Mutating a minibinder against the ferric uptake regulator Fur

The binder covered a surface of helices and loops on a bacterial ferric uptake regulator of the Fur family, where nonpolar side chains lay among arginines and acidic residues. All structures and outcomes here were computed rather than measured, so the effects on binding are predictions and may be mistaken.

Target sequence: MHRHPMDTRTRLASLLERLRDNGHRLTPQRVAIVRALIEHDGHPTVEQLHQSILPDFPTTSLATVYKTIALLKEDGEVLELGFGELGSRYDGRHPEPHPHLICTRCGAIADYSLQELDELVARMAAATGFAVASHRFDMFGLCPTCRVAAHPANADPQPDTPADTPPLRR

Starting minibinder, 79 residues: MSEELKKRLYSIKTAEEFKEFIIEVSKEYPLEELGAFNVEDFINDLGLNDSMSEETLKKHIRITEDTLDFLLKLKEKQQ

The predicted pose of the binder on its target:
């Protein structure tokens, strides 16, 4: 069954309640950070989130953004996508583990949902007796744009359209 | 939040009007649930000034609406 995205206001209220229940102060800057995280259409870095709110909240430090994201991550409300030298990205809209394809040239990330992966994880848990708490399934390579740029001879002259390519989130 | 309060919030044009609005709503909305100990701390955290753009003011208004809606939901749970 396709999961309908929660309304932004409802999601925001839920996250604020979690922070407040854990004893954290709900400043206007923190509310703005959380809102920016859940409204972002891609996988922002902490620096990108900070830059997005600075025009309106110019006294907000990078450390404040980092602390806010860390608190949400501890509560399982934000998925951290750590890519080593590429740094960390965050998904505040879909916090459940799911596959990601990462372009090693430009950093583009494609989300993918694969029911067979859930079945594989369940089978491995049964076979080993583990109570599996989480997993990661990341694939690294070249996005369609970078693949063509790197190997122009592999650019197929097929009548493909951008609508047939899965959308990339930045 | 009530439609009357929402109308008042979205009619705000200046930092001073914003501060007056926050002081008034603090009498009914429990700002201490945000971790603030007084209304002055909350106002200072807003960082309002009269040189801000209309677009920035609208974003502050939206953040404030979200915060007050959250406080209203919290008050309803406690009843």
């Amino acid at each position: 069954m396709h999961r309908h995205p929660m309304d932004t206001r409802t999601r925001l209220a839920s996250l604020l309640e979690r922070l407040r229940d854990n004893g954290h102060r709900l400043t206007p800057q923190r509310v703005a950070i959380v809102r920016a995280l859940i409204e972002h259409d891609g996988h922002p870095t902490v620096e990108q989130l900070h830059q997005s709110i600075l025009p309106d909240f110019p006294t907000t430090s990078l450390a404040t953004v980092y602390k806010t994201i860390a608190l949400l991550k501890e509560d399982g409300e934000v998925l951290e996508l750590g890519f080593g030298e590429l740094g960390s990205r965050y998904d505040g809209r879909h916090p459940e583990p799911h596959p990601h394809l990462i372009c090693t040239r430009c950093g583009a990330i494609a989300d993918y949902s694969l029911q067979e992966l859930d079945e594989l994880v369940a089978r491995m848990a049964a076979a080993t007796g583990f109570a599996v708490a989480s997993h990661r399934f990341d694939m690294f390579g070249l996005c369609p744009t970078c693949r063509v740029a790197a190997h122009p001879a592999n650019a197929d002259p097929q009548p493909d359209t951008p609508a047939d390519t899965p959308p990339l989130r930045r | 939040m009530s439609e009357e309060l929402k109308k008042r919030l979205y009619s705000i044009k200046t930092a001073e009007e914003f501060k007056e609005f926050i002081i008034e709503v603090s009498k009914e909305y429990p700002l201490e649930e945000l971790g603030a100990f007084n209304v002055e701390d909350f106002i200072n955290d807003l960082g309002l000034n009269d040189s801000m753009s209309e677009e920035t003011l609208k974003k502050h208004i939206r953040i404030t609406e979200d915060t007050l809606d959250f406080l209203l939901k919290l008050k309803e749970k406690q009843q």

Each design was made from, and compared with, the best sequence so far, called the template.

Predicted affinity for the H60Q design went down. In binder helix 4, His60 had hydrogen-bonded to the backbone of target Asp56 and rested against target Phe57. With glutamine, the binder could not be placed reliably. Glutamine can also donate a hydrogen bond, so the shape of the histidine ring may have mattered.

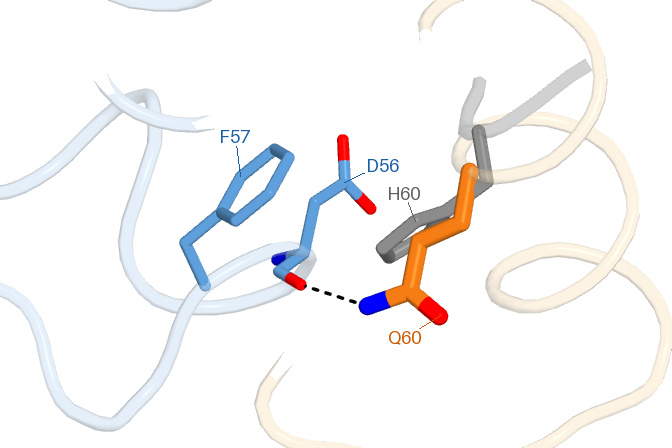
H60Q beside target Asp56 and Phe57, with the old side chain in gray, the new one in orange and target residues in blue. Dashes in these pictures mark polar contacts in a single prediction; the text counts only contacts that most of the models share.

F70W, also in helix 4, was predicted to disfavor binding strongly. Binder Phe70 had lain against target Ala13, Leu16, Glu17, Arg20 and Leu26. Tryptophan gave no dependable model of the complex, perhaps because its double ring was too large for this patch.

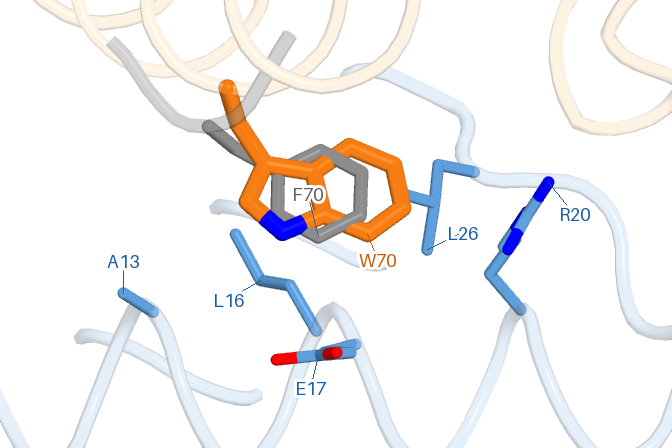
F70W with target Ala13, Leu16, Glu17, Arg20 and Leu26.

With I63Y, the binder was expected to bind much less strongly. Ile63 in binder helix 4 had fitted against target Val31, Ala32 and Arg35, and the tyrosine design had no clear bound position. A long aromatic side chain with a polar tip probably suited this compact site poorly.

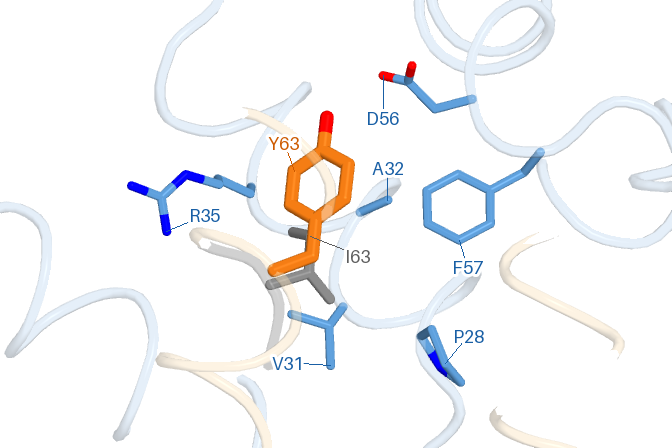
I63Y among target Pro28, Val31, Ala32, Arg35, Asp56 and Phe57.

The binder was altered by R62E, and its modelled grip tightened greatly. Arg62 in binder helix 4 had held a positive charge near target Arg35, whereas glutamate lay against that arginine and formed a salt bridge with it. Turning repulsion into attraction likely explained the gain, even though binder Lys59 lost its salt bridge to target Asp56 and came near Arg35. This design became the template.

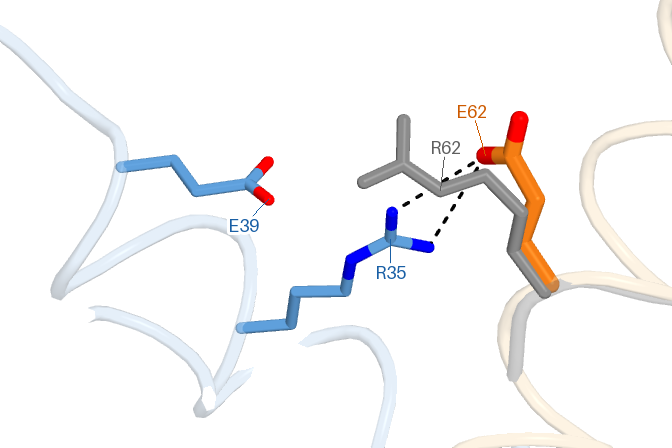
R62E with target Arg35 and Glu39.

The next design, E62L, was computed to bind more weakly than the new template. Leucine gave up the salt bridge to target Arg35 and made no lasting contact of its own. This suggested that the negative charge was useful in itself, beyond the removal of a positive one.

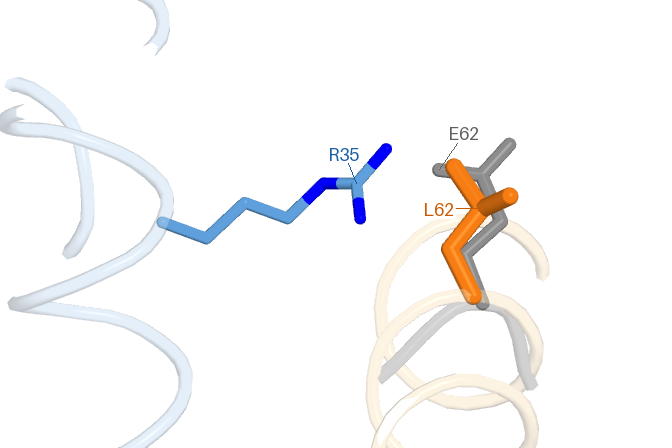
E62L with target Arg35.

Predicted affinity fell sharply for I63L. In the template, binder Ile63 touched target Val31, Ala32, Arg35 and Phe57, and leucine traded Arg35 for target Pro28. A binder loop also rearranged: Glu33 and Leu34 let go of target Arg20 and Leu26, which met binder Ala36 instead. Leucine matches isoleucine in size but branches farther from the backbone, so shape was the likely cause.

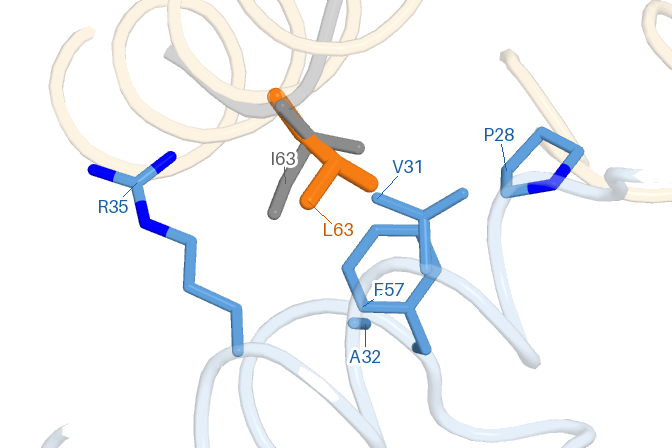
I63L among target Pro28, Val31, Ala32, Arg35 and Phe57.

L74P, near the end of helix 4, had a roughly neutral influence on predicted binding, and the template was kept. Binder Leu74 had touched target Arg20, while proline made no steady contact. Binder Glu33 lost its salt bridge to Arg20, and binder Leu34 moved from target Leu26 to Arg20. Binder Gly35 and Phe37 picked up target Leu26 and Thr27, respectively, which may have compensated. Proline usually disrupts helices, but perhaps cost little so near the terminus.

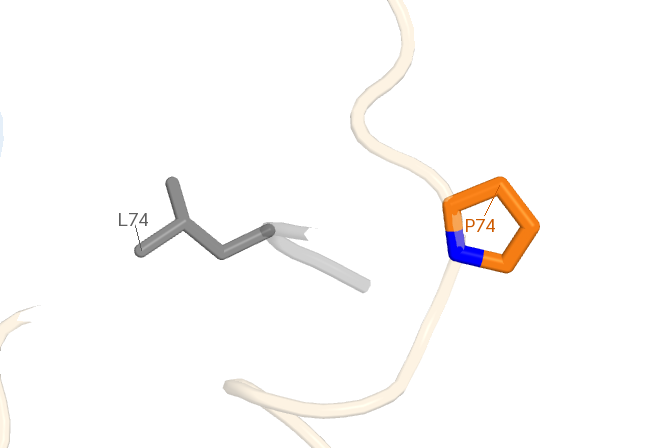
L74P, with the old binder laid onto the new pose.

Carrying D45A, the binder was expected to bind far less strongly. Asp45 in binder helix 3 had formed a salt bridge with target Arg25. Alanine lost it but kept the contact with target Pro28 and the backbone hydrogen bond to target Gln29. The missing charge may have contributed, although binder Asp41 took over the bridge to Arg25. Binder Glu33 and Leu34 also lost their earlier contacts, leaving the cause uncertain.

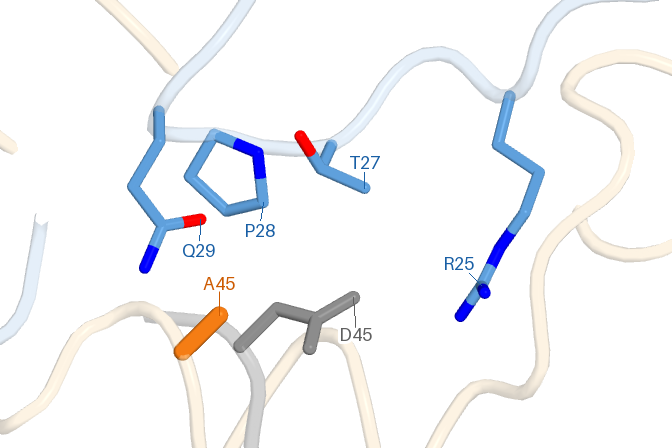
D45A with target Arg25, Thr27, Pro28 and Gln29.

The binder loop was altered by E33I, which greatly loosened the modelled grip. Binder Glu33 had paired with target Arg20, and with isoleucine no convincing complex emerged. A branched, nonpolar residue could not replace that charge pair and may also have changed the loop's shape.

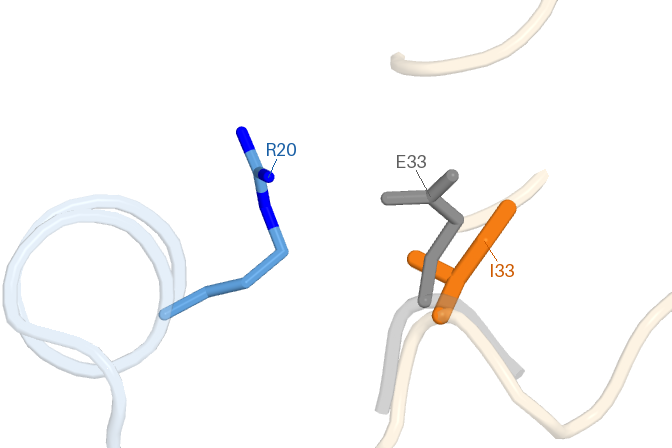
E33I with target Arg20.

The F70Y design was computed to bind more weakly than the template. Tyrosine kept the phenylalanine's contacts with target Leu16, Glu17 and Leu26 and added target Ala13 and Arg20, but binder Glu33 and Leu74 both lost hold of Arg20. The extra hydroxyl may have crowded that arginine away from its other partners.

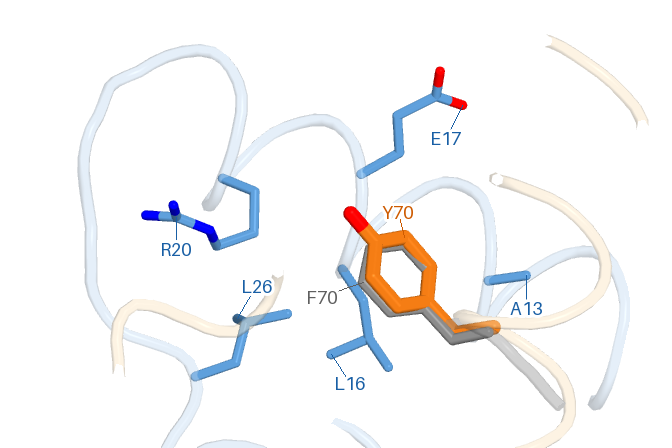
F70Y with target Ala13, Leu16, Glu17, Arg20 and Leu26.

Predicted affinity for E33Y went down. Tyrosine lost the salt bridge to target Arg20 and found no stable partner. Binder Ala36 replaced Leu34 against target Leu26, and binder Asp45 lost its bridge to target Arg25. As with isoleucine, the lost charge or a disturbed loop could have been responsible, though L74P had shed the Arg20 bridge at no evident cost.

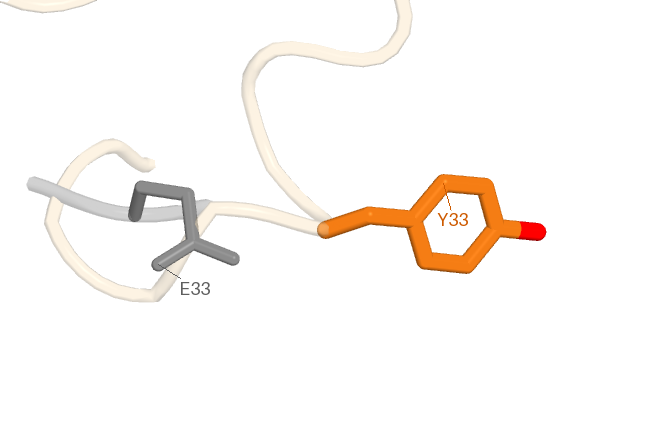
E33Y, with the old binder laid onto the new pose.

F70W, this time on the template carrying R62E, again strongly disfavored predicted binding. Binder Phe70 had sat against target Leu16, Glu17 and Leu26, whereas the tryptophan design could not be positioned with confidence. The improved charge pairing at binder position 62 apparently did not make up for the added bulk.

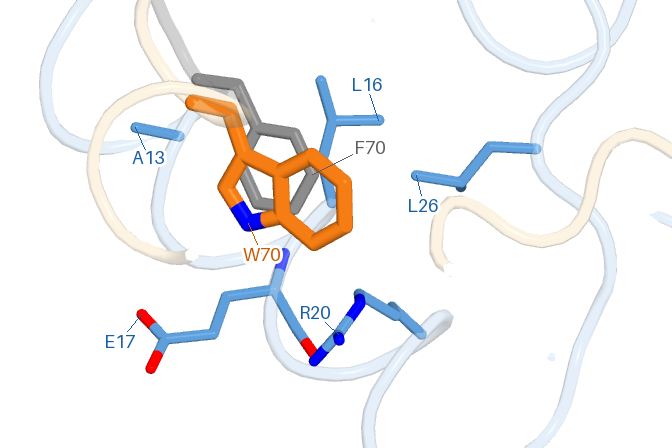
F70W on the R62E template, with target Ala13, Leu16, Glu17, Arg20 and Leu26.

With K77Y, the binder was expected to bind much more weakly. Lys77, at the end of binder helix 4, had formed a salt bridge with target Glu17, and tyrosine made no persistent contact. That charge pair may have helped hold down this end of the helix.

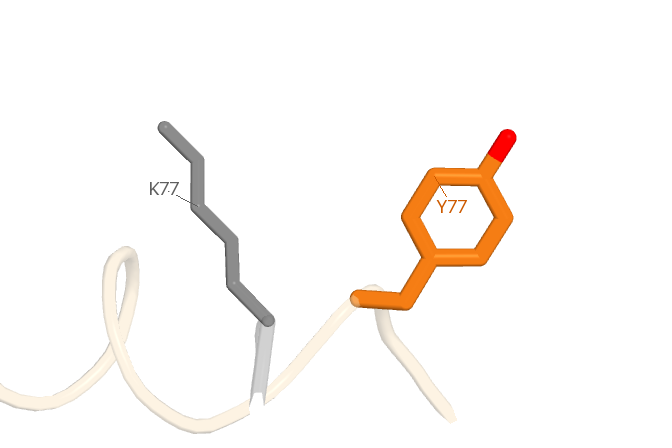
K77Y, with the old binder laid onto the new pose.

The binder was altered by I63V, and its modelled grip stayed about as it was, so the template was unchanged. Valine kept target Val31, Ala32 and Phe57 and lost target Arg35. Like isoleucine, and unlike leucine or tyrosine, it branches at the beta carbon, which seemed to be the shape this site preferred.

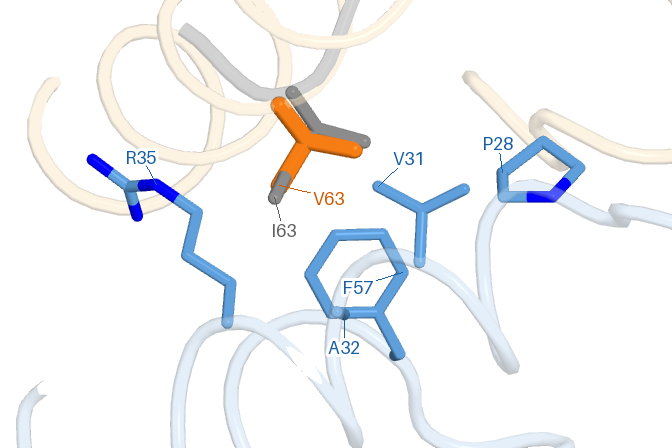
I63V among target Pro28, Val31, Ala32, Arg35 and Phe57.

The F70V design was computed to bind more strongly than the template and replaced it. Valine kept target Leu16, Glu17 and Leu26 and added target Ala13. Binder Thr67 reached target Leu26 as binder Leu34 left it, and binder Ile63 reached target Pro28. Binder Asp45 exchanged its bridge to target Arg25 for a backbone hydrogen bond to target Thr59. A smaller side chain may have let helix 4 settle closer, consistent with the losses for tyrosine and tryptophan.

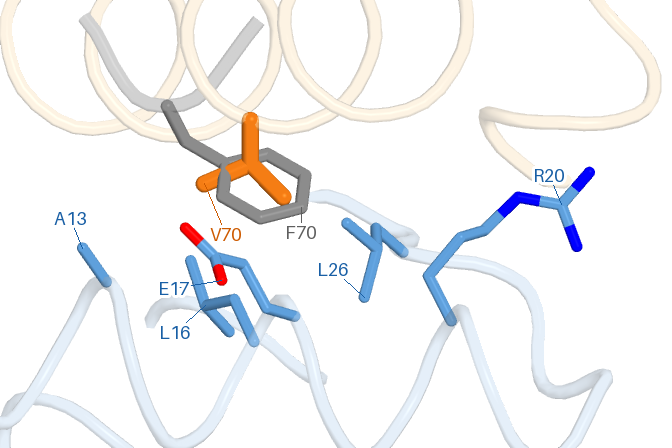
F70V with target Ala13, Leu16, Glu17, Arg20 and Leu26.

The best design overall carried R62E and F70V. It had a confidently modelled interface and was predicted to bind far better than the starting binder.

Final sequence: MSEELKKRLYSIKTAEEFKEFIIEVSKEYPLEELGAFNVEDFINDLGLNDSMSEETLKKHIEITEDTLDVLLKLKEKQQ

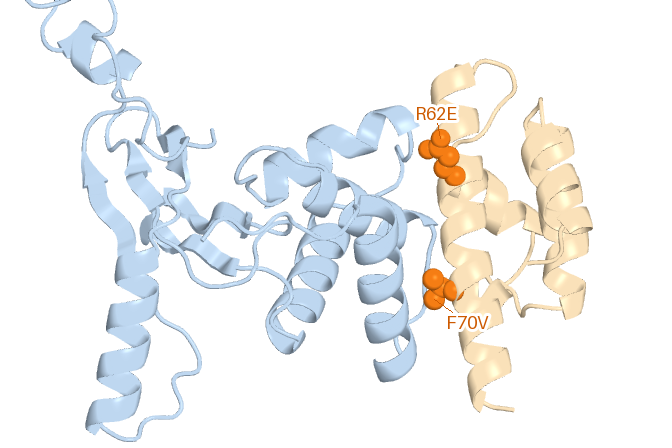
The final complex, with the target in pale blue, the binder in pale orange and the R62E and F70V side chains as orange spheres.

Against this target, the predictions favored an interface carried mainly by binder helix 4, with compact nonpolar side chains at its center. Binder position 63 did best with isoleucine or valine against target Val31, Ala32 and Phe57, and binder position 70 with valine against target Ala13, Leu16 and Leu26. Histidine was preferred to glutamine at binder position 60, beside target Asp56 and Phe57.

Around that center, the predictions favored complementary charges: binder Glu62 for target Arg35, binder Glu33 for target Arg20, and a binder lysine for target Glu17. Binder Lys77 and Asp45 both appeared worth keeping, although in the final model binder Lys73 supplied the bridge to Glu17 and Asp45 no longer paired with target Arg25. On the binder, the predictions argued against arginine or leucine at 62, leucine or tyrosine at 63, larger aromatics at 70, and uncharged replacements at 33, 45 and 77.